The target is 4-carboxymuconolactone decarboxylase from Actinomycetes: MKTFSGYEMSTRAAAGREVYARNFGVDAAEVERIMTEHAGAAFTREAYEAAGGPGWQSPALTDRERSIAVISALVALNVTDGRLSTYLALARRTGIDEEGLTALMILLSAYLGQPYTSLAMEAVRRTAGLDVGSSTGSAAN

The starting binder is a nanobody, numbered sequentially rather than by an antibody scheme: QVQLQESGGGLVQAGGSLRLSCAASGNSLSYYNTGWYRQAPGKEREFVAAINFLGGTKYADSVKGRFTISRDNAKNTVYLQMNSLKPEDTAVYYCASDDGKYWGQGTQVTVSS

Structure prediction before any mutation:
């Protein structure tokens, strides 16, 4: 049995930390420091275990499909800050263009109503041409 | 709602350094992506640097290696350390947060040759 202070990260948790590192464009040590600062060590460890599980690891979904699912959940919860922007960037990196993101927001508006989806659409437009966490960006605005 | 206030601009000789600060009030920057943009007279505003809420950074090619963006969540402030300044860095520098939803008033940086 491992204590928290002496705990070696499980293979699943290590894979989950790498999912966060990849999605946010941050090295694994910085992910751990910042997530622990935001949410504490215990919550962060459970978040790694979840991300290291089949949701992000199963070959039954692609990261493109995962990005659509996560974006939809964030929009439904009215989370439109950097958390949404990150998954918009993942969607773009996996091949969803601006027409596709617009179509997604139109689709969601039928189920969530336009006030929530218009906030998300504003985020889509603000982040167009950006690649959050990429090594370089010739952003047009 | 968040209000952004830039500071640290001024006149500096080529080769010099400045540190810009973007202090936020009204809400925490903890979950926002924050960046710096600049606009020289007669030119379009251009991207300089950004830091996402987990600390990932991105730089325009023209400043890479000379400028460093950082954040201090305890002070609710984002910084731009500008080293090896050149006359072409002369511009009004704007802080923008939440991927451009909130903007500061700007601070003038002038680099003399």
């Amino acid at each position: 049995m491992k204590t928290f202070s002496g705990y070696e990260m499980s293979t699943r948790a290590a894979a989950g930390r790498e999912v966060y590192a990849r999605n946010f464009g941050v090295d694994a040590a910085e992910v751990e420091r910042i997530m622990t600062e935001h949410a504490g060590a215990a919550f962060t460890r459970e978040a790694y275990e979840a991300a290291g599980g089949p949701g992000w690891q199963s070959p039954a979904l692609t990261d493109r499909e995962r990005s659509i699912a996560v974006i939809s959940a964030l929009v439904a919860l009215n989370v439109t800050d950097g958390r949404l922007s990150t998954y918009l960037a993942l969607a773009r990196r996996t091949g969803i263009d601006e027409e596709g993101l617009t179509a997604l927001m139109i689709l969601l508006s039928a189920y969530l109503g336009q006030p929530y989806t218009s906030l998300a659409m504003e985020a889509v437009r603000r982040t167009a041409g950006l690649d959050v966490g990429s090594s370089t960006g010739s952003a047009a605005n | 709602q968040v209000q952004l206030q830039e500071s640290g601009g001024g006149l500096v000789q080529a080769g010099g350094s400045l540190r810009l600060s973007c202090a936020a009030s009204g809400n925490s920057l903890s979950y926002y992506n924050t960046g710096w943009y600049r606009q020289a007279p007669g030119k379009e505003r251009e991207f300089v640097a950004a830091i996402n809420f987990l600390g990932g950074t991105k730089y325009a090619d023209s400043v890479k290696g000379r400028f460093t963006i950082s954040r201090d969540n305890a002070k609710n402030t984002v910084y731009l350390q500008m080293n090896s300044l050149k006359p072409e860095d002369t511009a009004v520098y704007y802080c923008a947060s939440d991927d451009g939803k909130y903007w500061g008033q700007g601070t003038q940086v002038t680099v003399s040759s």

Every structure here, and every verdict on whether a change helps, hurts or preserves binding, is computed rather than measured.

The first mutant puts asparagine in place of Asp99, in the binder's CDR3 loop, and is predicted to bind the target less avidly than the starting sequence. The substitution removes a negative charge while keeping nearly the same shape. Neither version settles convincingly on the target, so there are no contacts to explain the difference. The starting design remains the parent sequence, meaning the best so far and the one each new mutant is built on.

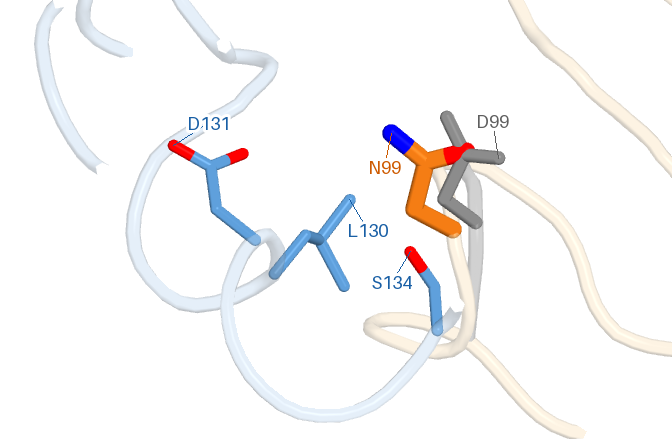
Asparagine (orange) in place of Asp99 (gray), with the old binder laid onto the new pose and target residues Leu130, Asp131 and Ser134 in blue. Dashes in these pictures mark polar contacts in a single prediction; the description keeps to bonds found in a majority of the models.

The binder with arginine in place of Ser30, in CDR1, is expected to underperform the parent sequence. A small polar side chain becomes a long, positively charged one, but the binder's placement is uncertain both before and after, which leaves the cause open. Ser30 stays.

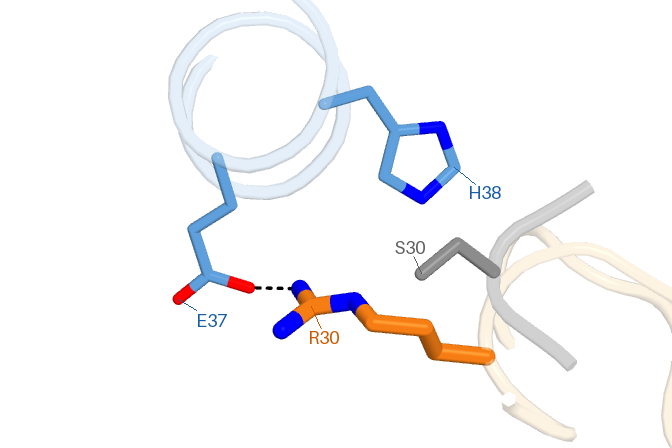
Arginine in place of the binder's Ser30, with target residues Glu37 and His38.

Next come glutamine in place of Asn33 in CDR1 and, in CDR2, leucine in place of Phe53 and methionine in place of Leu54. Here's my read on the prediction for this trio: probably a loss in affinity. The amide at 33 gets longer, the aromatic ring at 53 goes, and the branched chain at 54 becomes a flexible one. With no dependable structure and all three made together, none can be singled out, and the set is dropped.

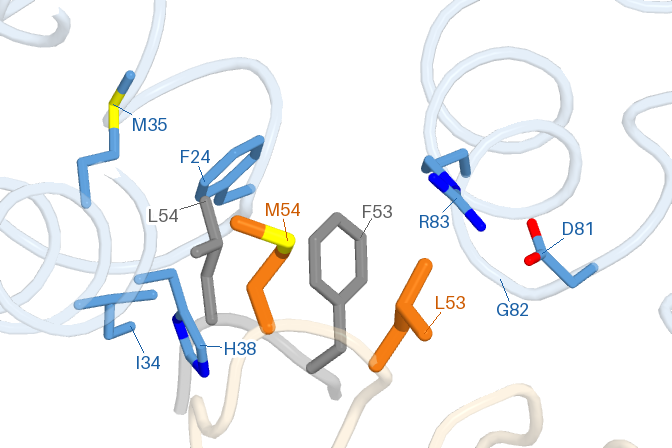
Leucine in place of Phe53 and methionine in place of Leu54, with target residues including Phe24, Ile34, Met35 and Arg83.

Another variant combines tryptophan in place of Leu54 and glutamine in place of Thr57, both in CDR2, with glutamine in place of Lys101 in CDR3. Its modelled affinity sinks below that of the parent sequence. It adds bulk to one loop and takes a positive charge from another, but the complex is again too uncertain to show which matters. None of these substitutions is kept.

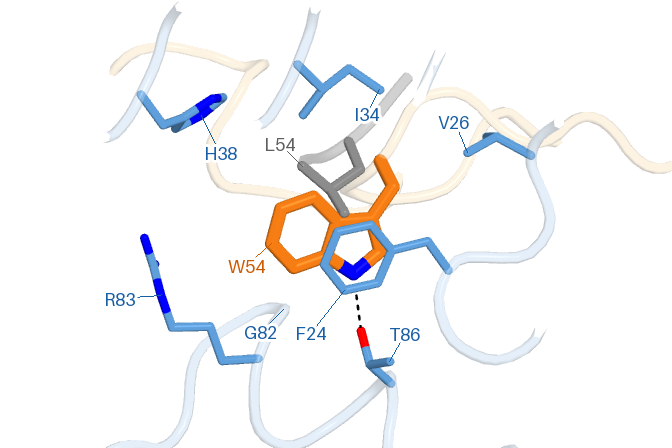
Tryptophan in place of Leu54, with target residues including Phe24, Val26, Ile34 and His38.

The mutant with alanine in place of Gly55, in CDR2, should bind less avidly than the parent sequence, according to the calculation. Alanine adds only a methyl group and restricts the backbone somewhat. The binder still has no well-defined position on the target, so contacts offer no explanation, and the parent sequence is unchanged.

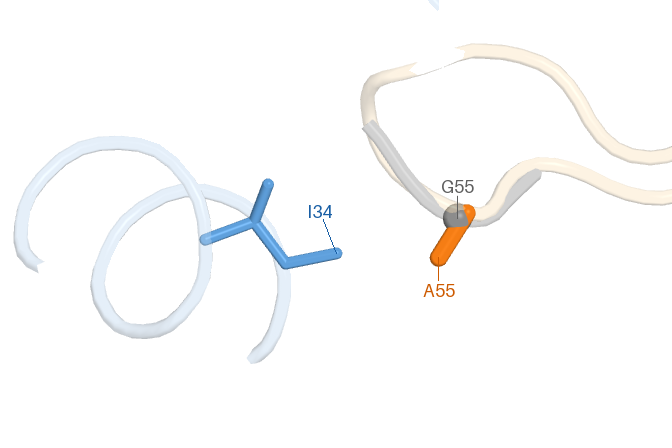
Alanine in place of Gly55, with the target's Ile34.

The binder with histidine in place of Gly55 is predicted to outbind the parent sequence. For the first time the nanobody takes up a credible pose, with the new ring resting against Ile34 on a target helix. Since alanine did not help here, simply replacing glycine seems insufficient. More likely, histidine is large enough to cover some of the isoleucine's hydrophobic surface where a methyl group is not. His55 joins the parent sequence.

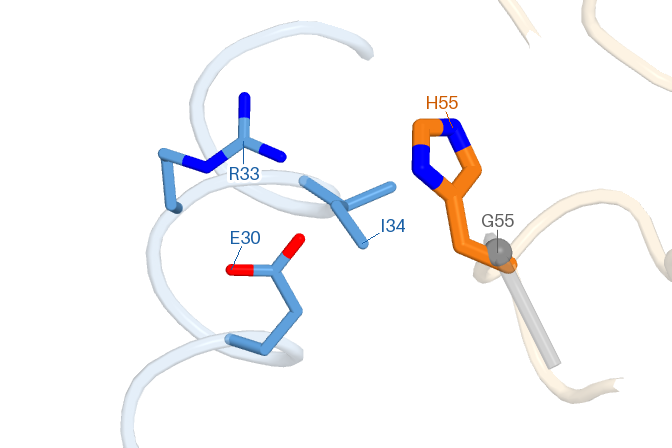
Histidine in place of Gly55, with target residues Glu30, Arg33 and Ile34.

Here's my read on methionine in place of Leu54, now made alone: probably a gain in predicted affinity. Leucine lies against the target's Phe24 and Met35. Methionine keeps both and also reaches Val31 and Ile34, while the binder shifts and its framework residue Phe47 loses contact with the target's Ser134.

A longer, unbranched side chain plausibly follows this hydrophobic patch more closely. The same substitution was part of an earlier losing trio, with different companions and without His55, which shows how little a combined result says about any one member. Met54 is carried forward.

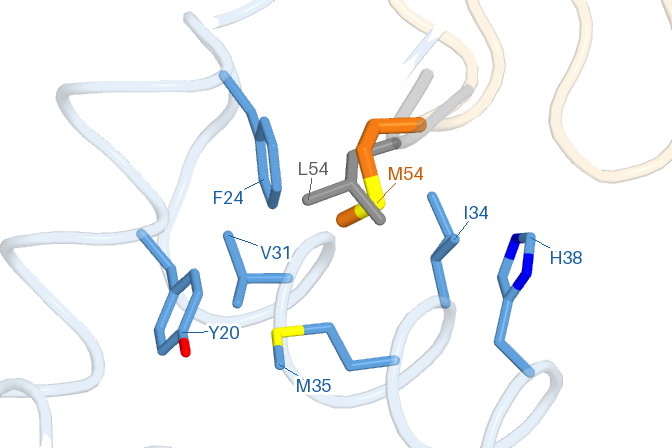
Methionine in place of Leu54, with target residues including Phe24, Val31, Ile34 and Met35.

With aspartate in place of Lys101, in CDR3, the variant's computed affinity sinks far below that of the parent sequence. Lysine lies alongside the target's Arg126, and the mutant no longer docks in any reliable way. Charge alone would suggest the opposite, since an acid ought to suit a neighbouring arginine. Perhaps lysine's long hydrocarbon stem provides packing that aspartate cannot, or another acid is unwelcome so near the binder's Asp98 and Asp99. The contacts don't settle it. Lys101 stays.

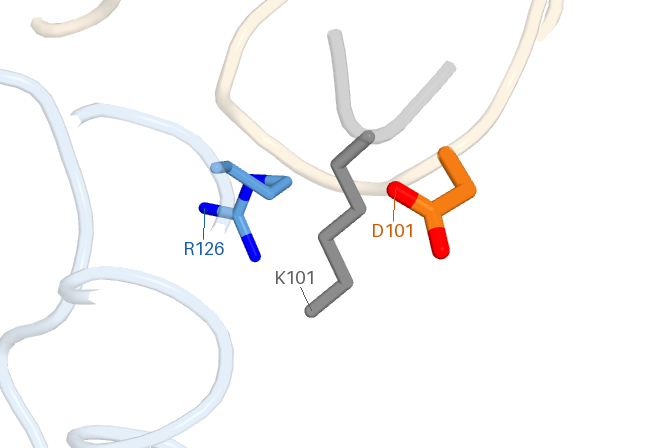
Aspartate in place of Lys101, with the variant laid onto the earlier design's pose and the target's Arg126 drawn.

The mutant with histidine in place of Asp98, also in CDR3, is expected to bind far less avidly than the parent sequence. Aspartate holds the target's Arg126 through a backbone hydrogen bond and a side-chain salt bridge. Histidine keeps the backbone bond but has no negative charge for the bridge. That points to the charge pair as the valuable part, and Asp98 is retained.

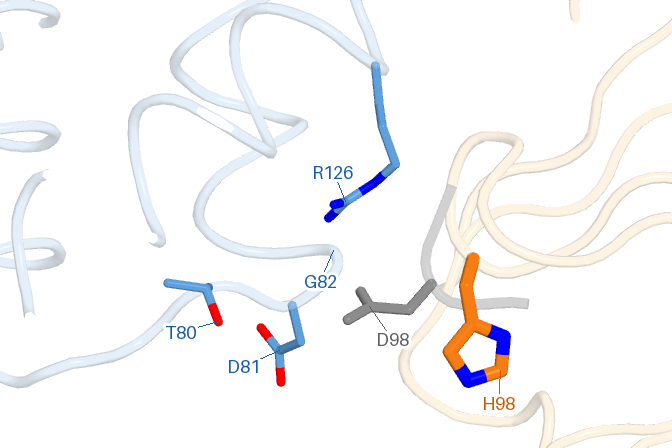
Histidine in place of Asp98, with target residues Thr80, Asp81, Gly82 and Arg126.

The binder with serine in place of Tyr59, at the end of CDR2, roughly matches the parent sequence in predicted binding. The tyrosine's backbone hydrogen-bonds to the backbone of the target's Gly137. With serine the pose shifts, and this position has no consistent partner. Gly137 lies in a terminal stretch rich in glycine and serine, which may be too mobile for a bond there to be worth much. With nothing gained, Tyr59 stays.

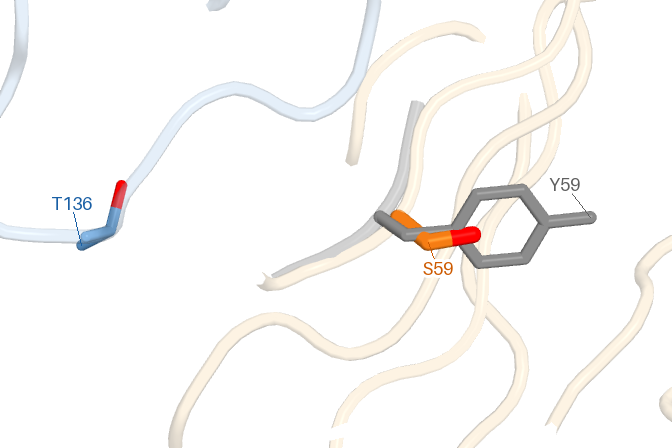
Serine in place of Tyr59, with the target's Thr136.

The next mutant has valine in place of Tyr59 and, in CDR3, phenylalanine in place of Asp99 and leucine in place of Gly100. My read on the prediction: probably a large loss in affinity. In the parent sequence, besides Tyr59's backbone bond, Asp99 hydrogen-bonds to the target's Ser85 and sits against Thr127, while Gly100 just grazes the target's Arg126. The mutant cannot be placed with confidence.

Position 59 has already tolerated serine, so suspicion falls on the bulky hydrophobic residues entering a compact, polar part of CDR3. Their effects are not separated, however, and all three substitutions are discarded.

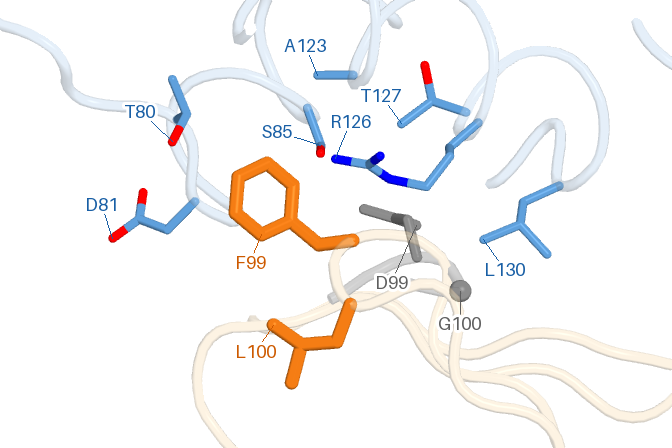
Phenylalanine in place of Asp99 and leucine in place of Gly100, with target residues including Ser85, Arg126 and Thr127.

With lysine in place of Ser30, in CDR1, the variant's modelled affinity rises above that of the parent sequence. Serine only brushes the target's His38, whereas lysine lies against it, and the binder adjusts its position. The likely benefit is reach, as a long side chain can lay its methylene groups along the histidine ring. Arginine is long too and did not help earlier, but that binder lacked His55 and Met54 and had no settled pose, so reach may pay only once the loop is positioned. Lys30 enters the parent sequence.

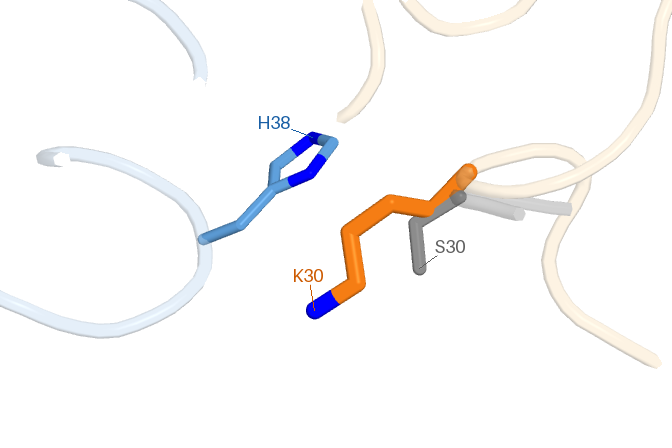
Lysine in place of Ser30, with the target's His38.

The mutant with leucine in place of Asn52, in CDR2, is predicted to bind far less avidly than the parent sequence. Asparagine hydrogen-bonds to the backbone of the target's Phe24, and with leucine the whole binding arrangement becomes uncertain. The side chains are similar in size, but leucine has no polar group, and it may sit poorly against a backbone that needs a hydrogen-bond partner or water. The substitution is dropped.

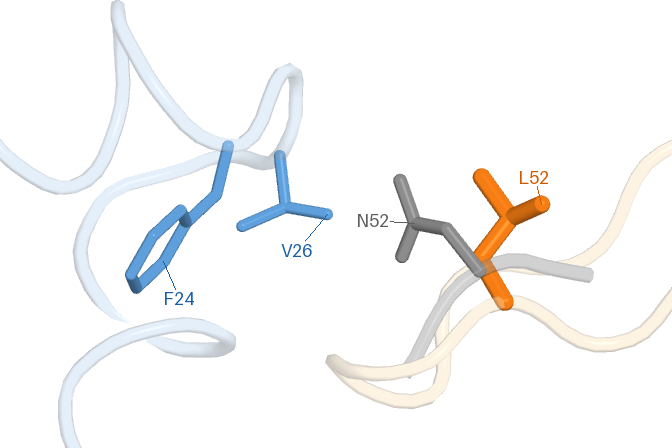
Leucine in place of Asn52, with target residues Phe24 and Val26.

The binder with leucine in place of Tyr31, in CDR1, underperforms the parent sequence in the calculation. Tyrosine spreads across the target's His38, Asp81 and Arg83, and its backbone hydrogen-bonds to that of Gly82. Leucine preserves the backbone bond and the Asp81 contact but loses His38 and Arg83. Flat aromatic rings pack well against histidine and arginine, and a shorter aliphatic chain apparently cannot cover the same ground. Tyr31 stays.

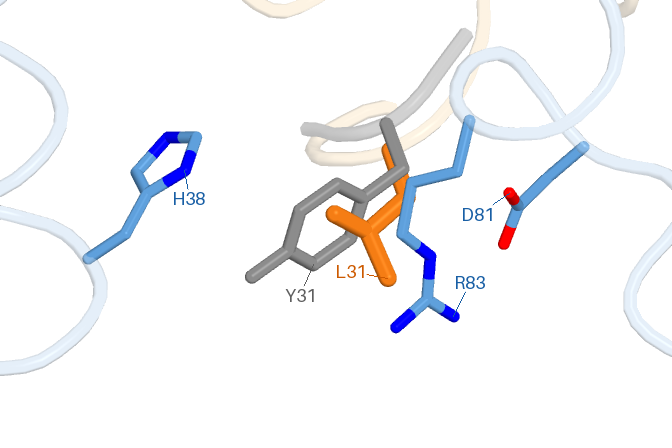
Leucine in place of Tyr31, with target residues His38, Asp81 and Arg83.

Now take arginine in place of Lys30, threonine in place of Asn52 and tryptophan in place of Phe53, spanning CDR1 and CDR2. Here's my read: probably a gain in computed affinity. Arg30 still leans on the target's His38 and adds a hydrogen bond to its backbone. Thr52 gives up the bond to the target's Phe24 and touches Val132 instead. Trp53 keeps phenylalanine's contacts with the target's Phe24, Gly82 and Arg83, extends to His38, and hydrogen-bonds to Thr86 and the Gly82 backbone. Next door, the binder's Met54 loses touch with the target's Met35.

Tryptophan is an appealing explanation, since its indole offers a larger surface and an NH donor that phenylalanine lacks, but no mutant isolates it. The result also suggests that Asn52's hydrogen bond is dispensable in this setting, so leucine's trouble may have been its greasy bulk as much as the missing bond. All three substitutions are carried forward.

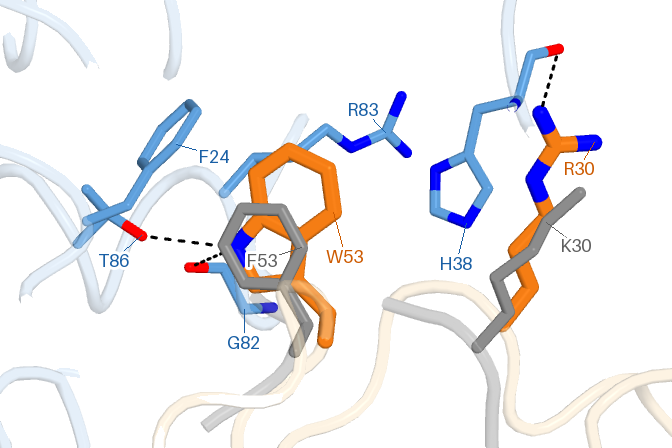
Tryptophan in place of Phe53 and arginine in place of Lys30, with target residues Phe24, His38, Gly82, Arg83 and Thr86.

With leucine in place of Asn33, in CDR1, the variant's predicted affinity falls far below that of the parent sequence. Asparagine makes only glancing contact with the target's Gly82 and Ser85, yet the mutant has no trustworthy pose. Such light contacts don't explain so large an effect. The amide might support the binder's loop shape or suit the polar surroundings, but that is conjecture. Asn33 is kept.

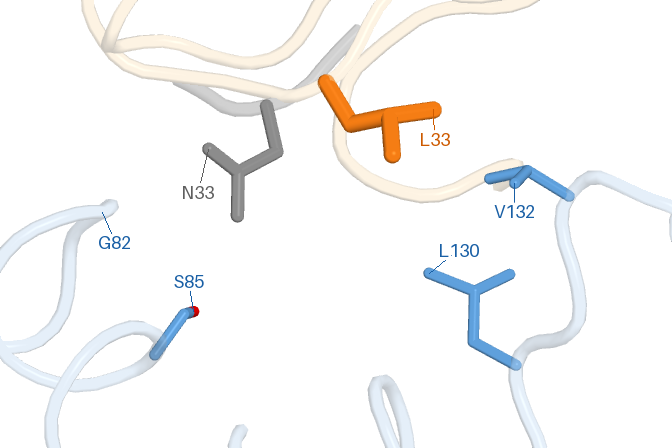
Leucine in place of Asn33, with target residues Gly82, Ser85, Leu130 and Val132.

The mutant with aspartate in place of Trp53, in CDR2, is expected to bind far less avidly than the parent sequence. Tryptophan sits among the target's Phe24, His38, Gly82 and Arg83 and bonds to Gly82 and Thr86, while the aspartate version finds no convincing position. An acid might in principle pair with Arg83, but it probably leaves too much space empty, and it cannot stand in for the indole as a hydrogen-bond donor. Trp53 stays.

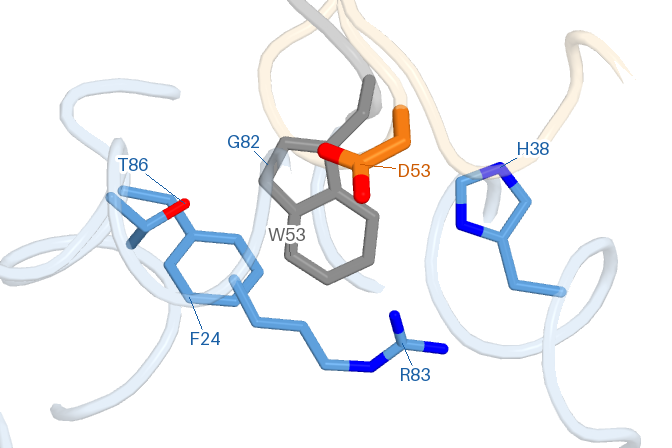
Aspartate in place of Trp53, with target residues Phe24, His38, Gly82, Arg83 and Thr86.

The best design overall differs from the start by Arg30, Thr52, Trp53, Met54 and His55. It has a confidently modelled interface and is predicted to bind far better than the starting nanobody.

Its sequence is: QVQLQESGGGLVQAGGSLRLSCAASGNSLRYYNTGWYRQAPGKEREFVAAITWMHGTKYADSVKGRFTISRDNAKNTVYLQMNSLKPEDTAVYYCASDDGKYWGQGTQVTVSS

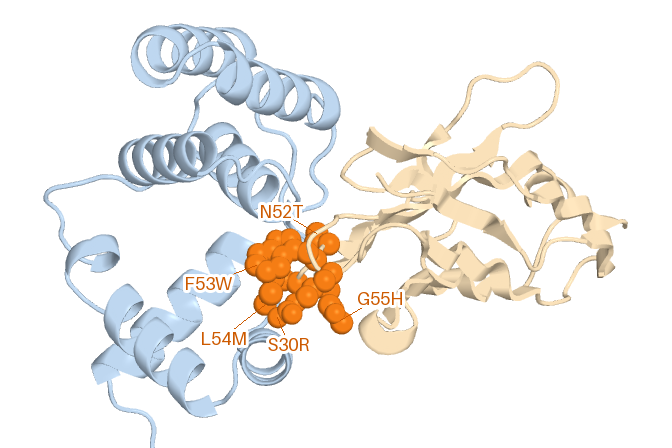
The whole final complex, with the target in pale blue, the binder in pale orange and the side chains that differ from the start as orange spheres.

Against this target, the predictions favor a CDR2 with substantial side chains for packing. That means a large aromatic at binder position 53, between the target's Phe24, His38 and the Gly82 to Thr86 stretch, with tryptophan in the best combination tried. Beside it they favor a flexible hydrophobic methionine at 54, against the target's Phe24 and Ile34, and histidine at 55, which also reaches Ile34. Position 52 appears to suit a small polar residue such as threonine or asparagine.

In CDR1, they favor a long lysine or arginine at 30 to meet the target's His38 once CDR2 is seated, tyrosine at 31 over the target's Asp81 and Arg83, and asparagine left at 33. In CDR3 they favor keeping the charges: Asp98 for its salt bridge to the target's Arg126, Asp99 for its hydrogen bond to Ser85, and Lys101, which packs against Arg126 despite their like charges.

The changes to avoid, by these predictions, are leucine at the polar positions 33 and 52, loss of the aromatic ring at 31 or 53, loss of the acid at 98, aspartate at 101, and probably bulky hydrophobic residues at 99 and 100. A nearby target arginine is not reason enough to add an acid, especially where the existing side chain already packs against it.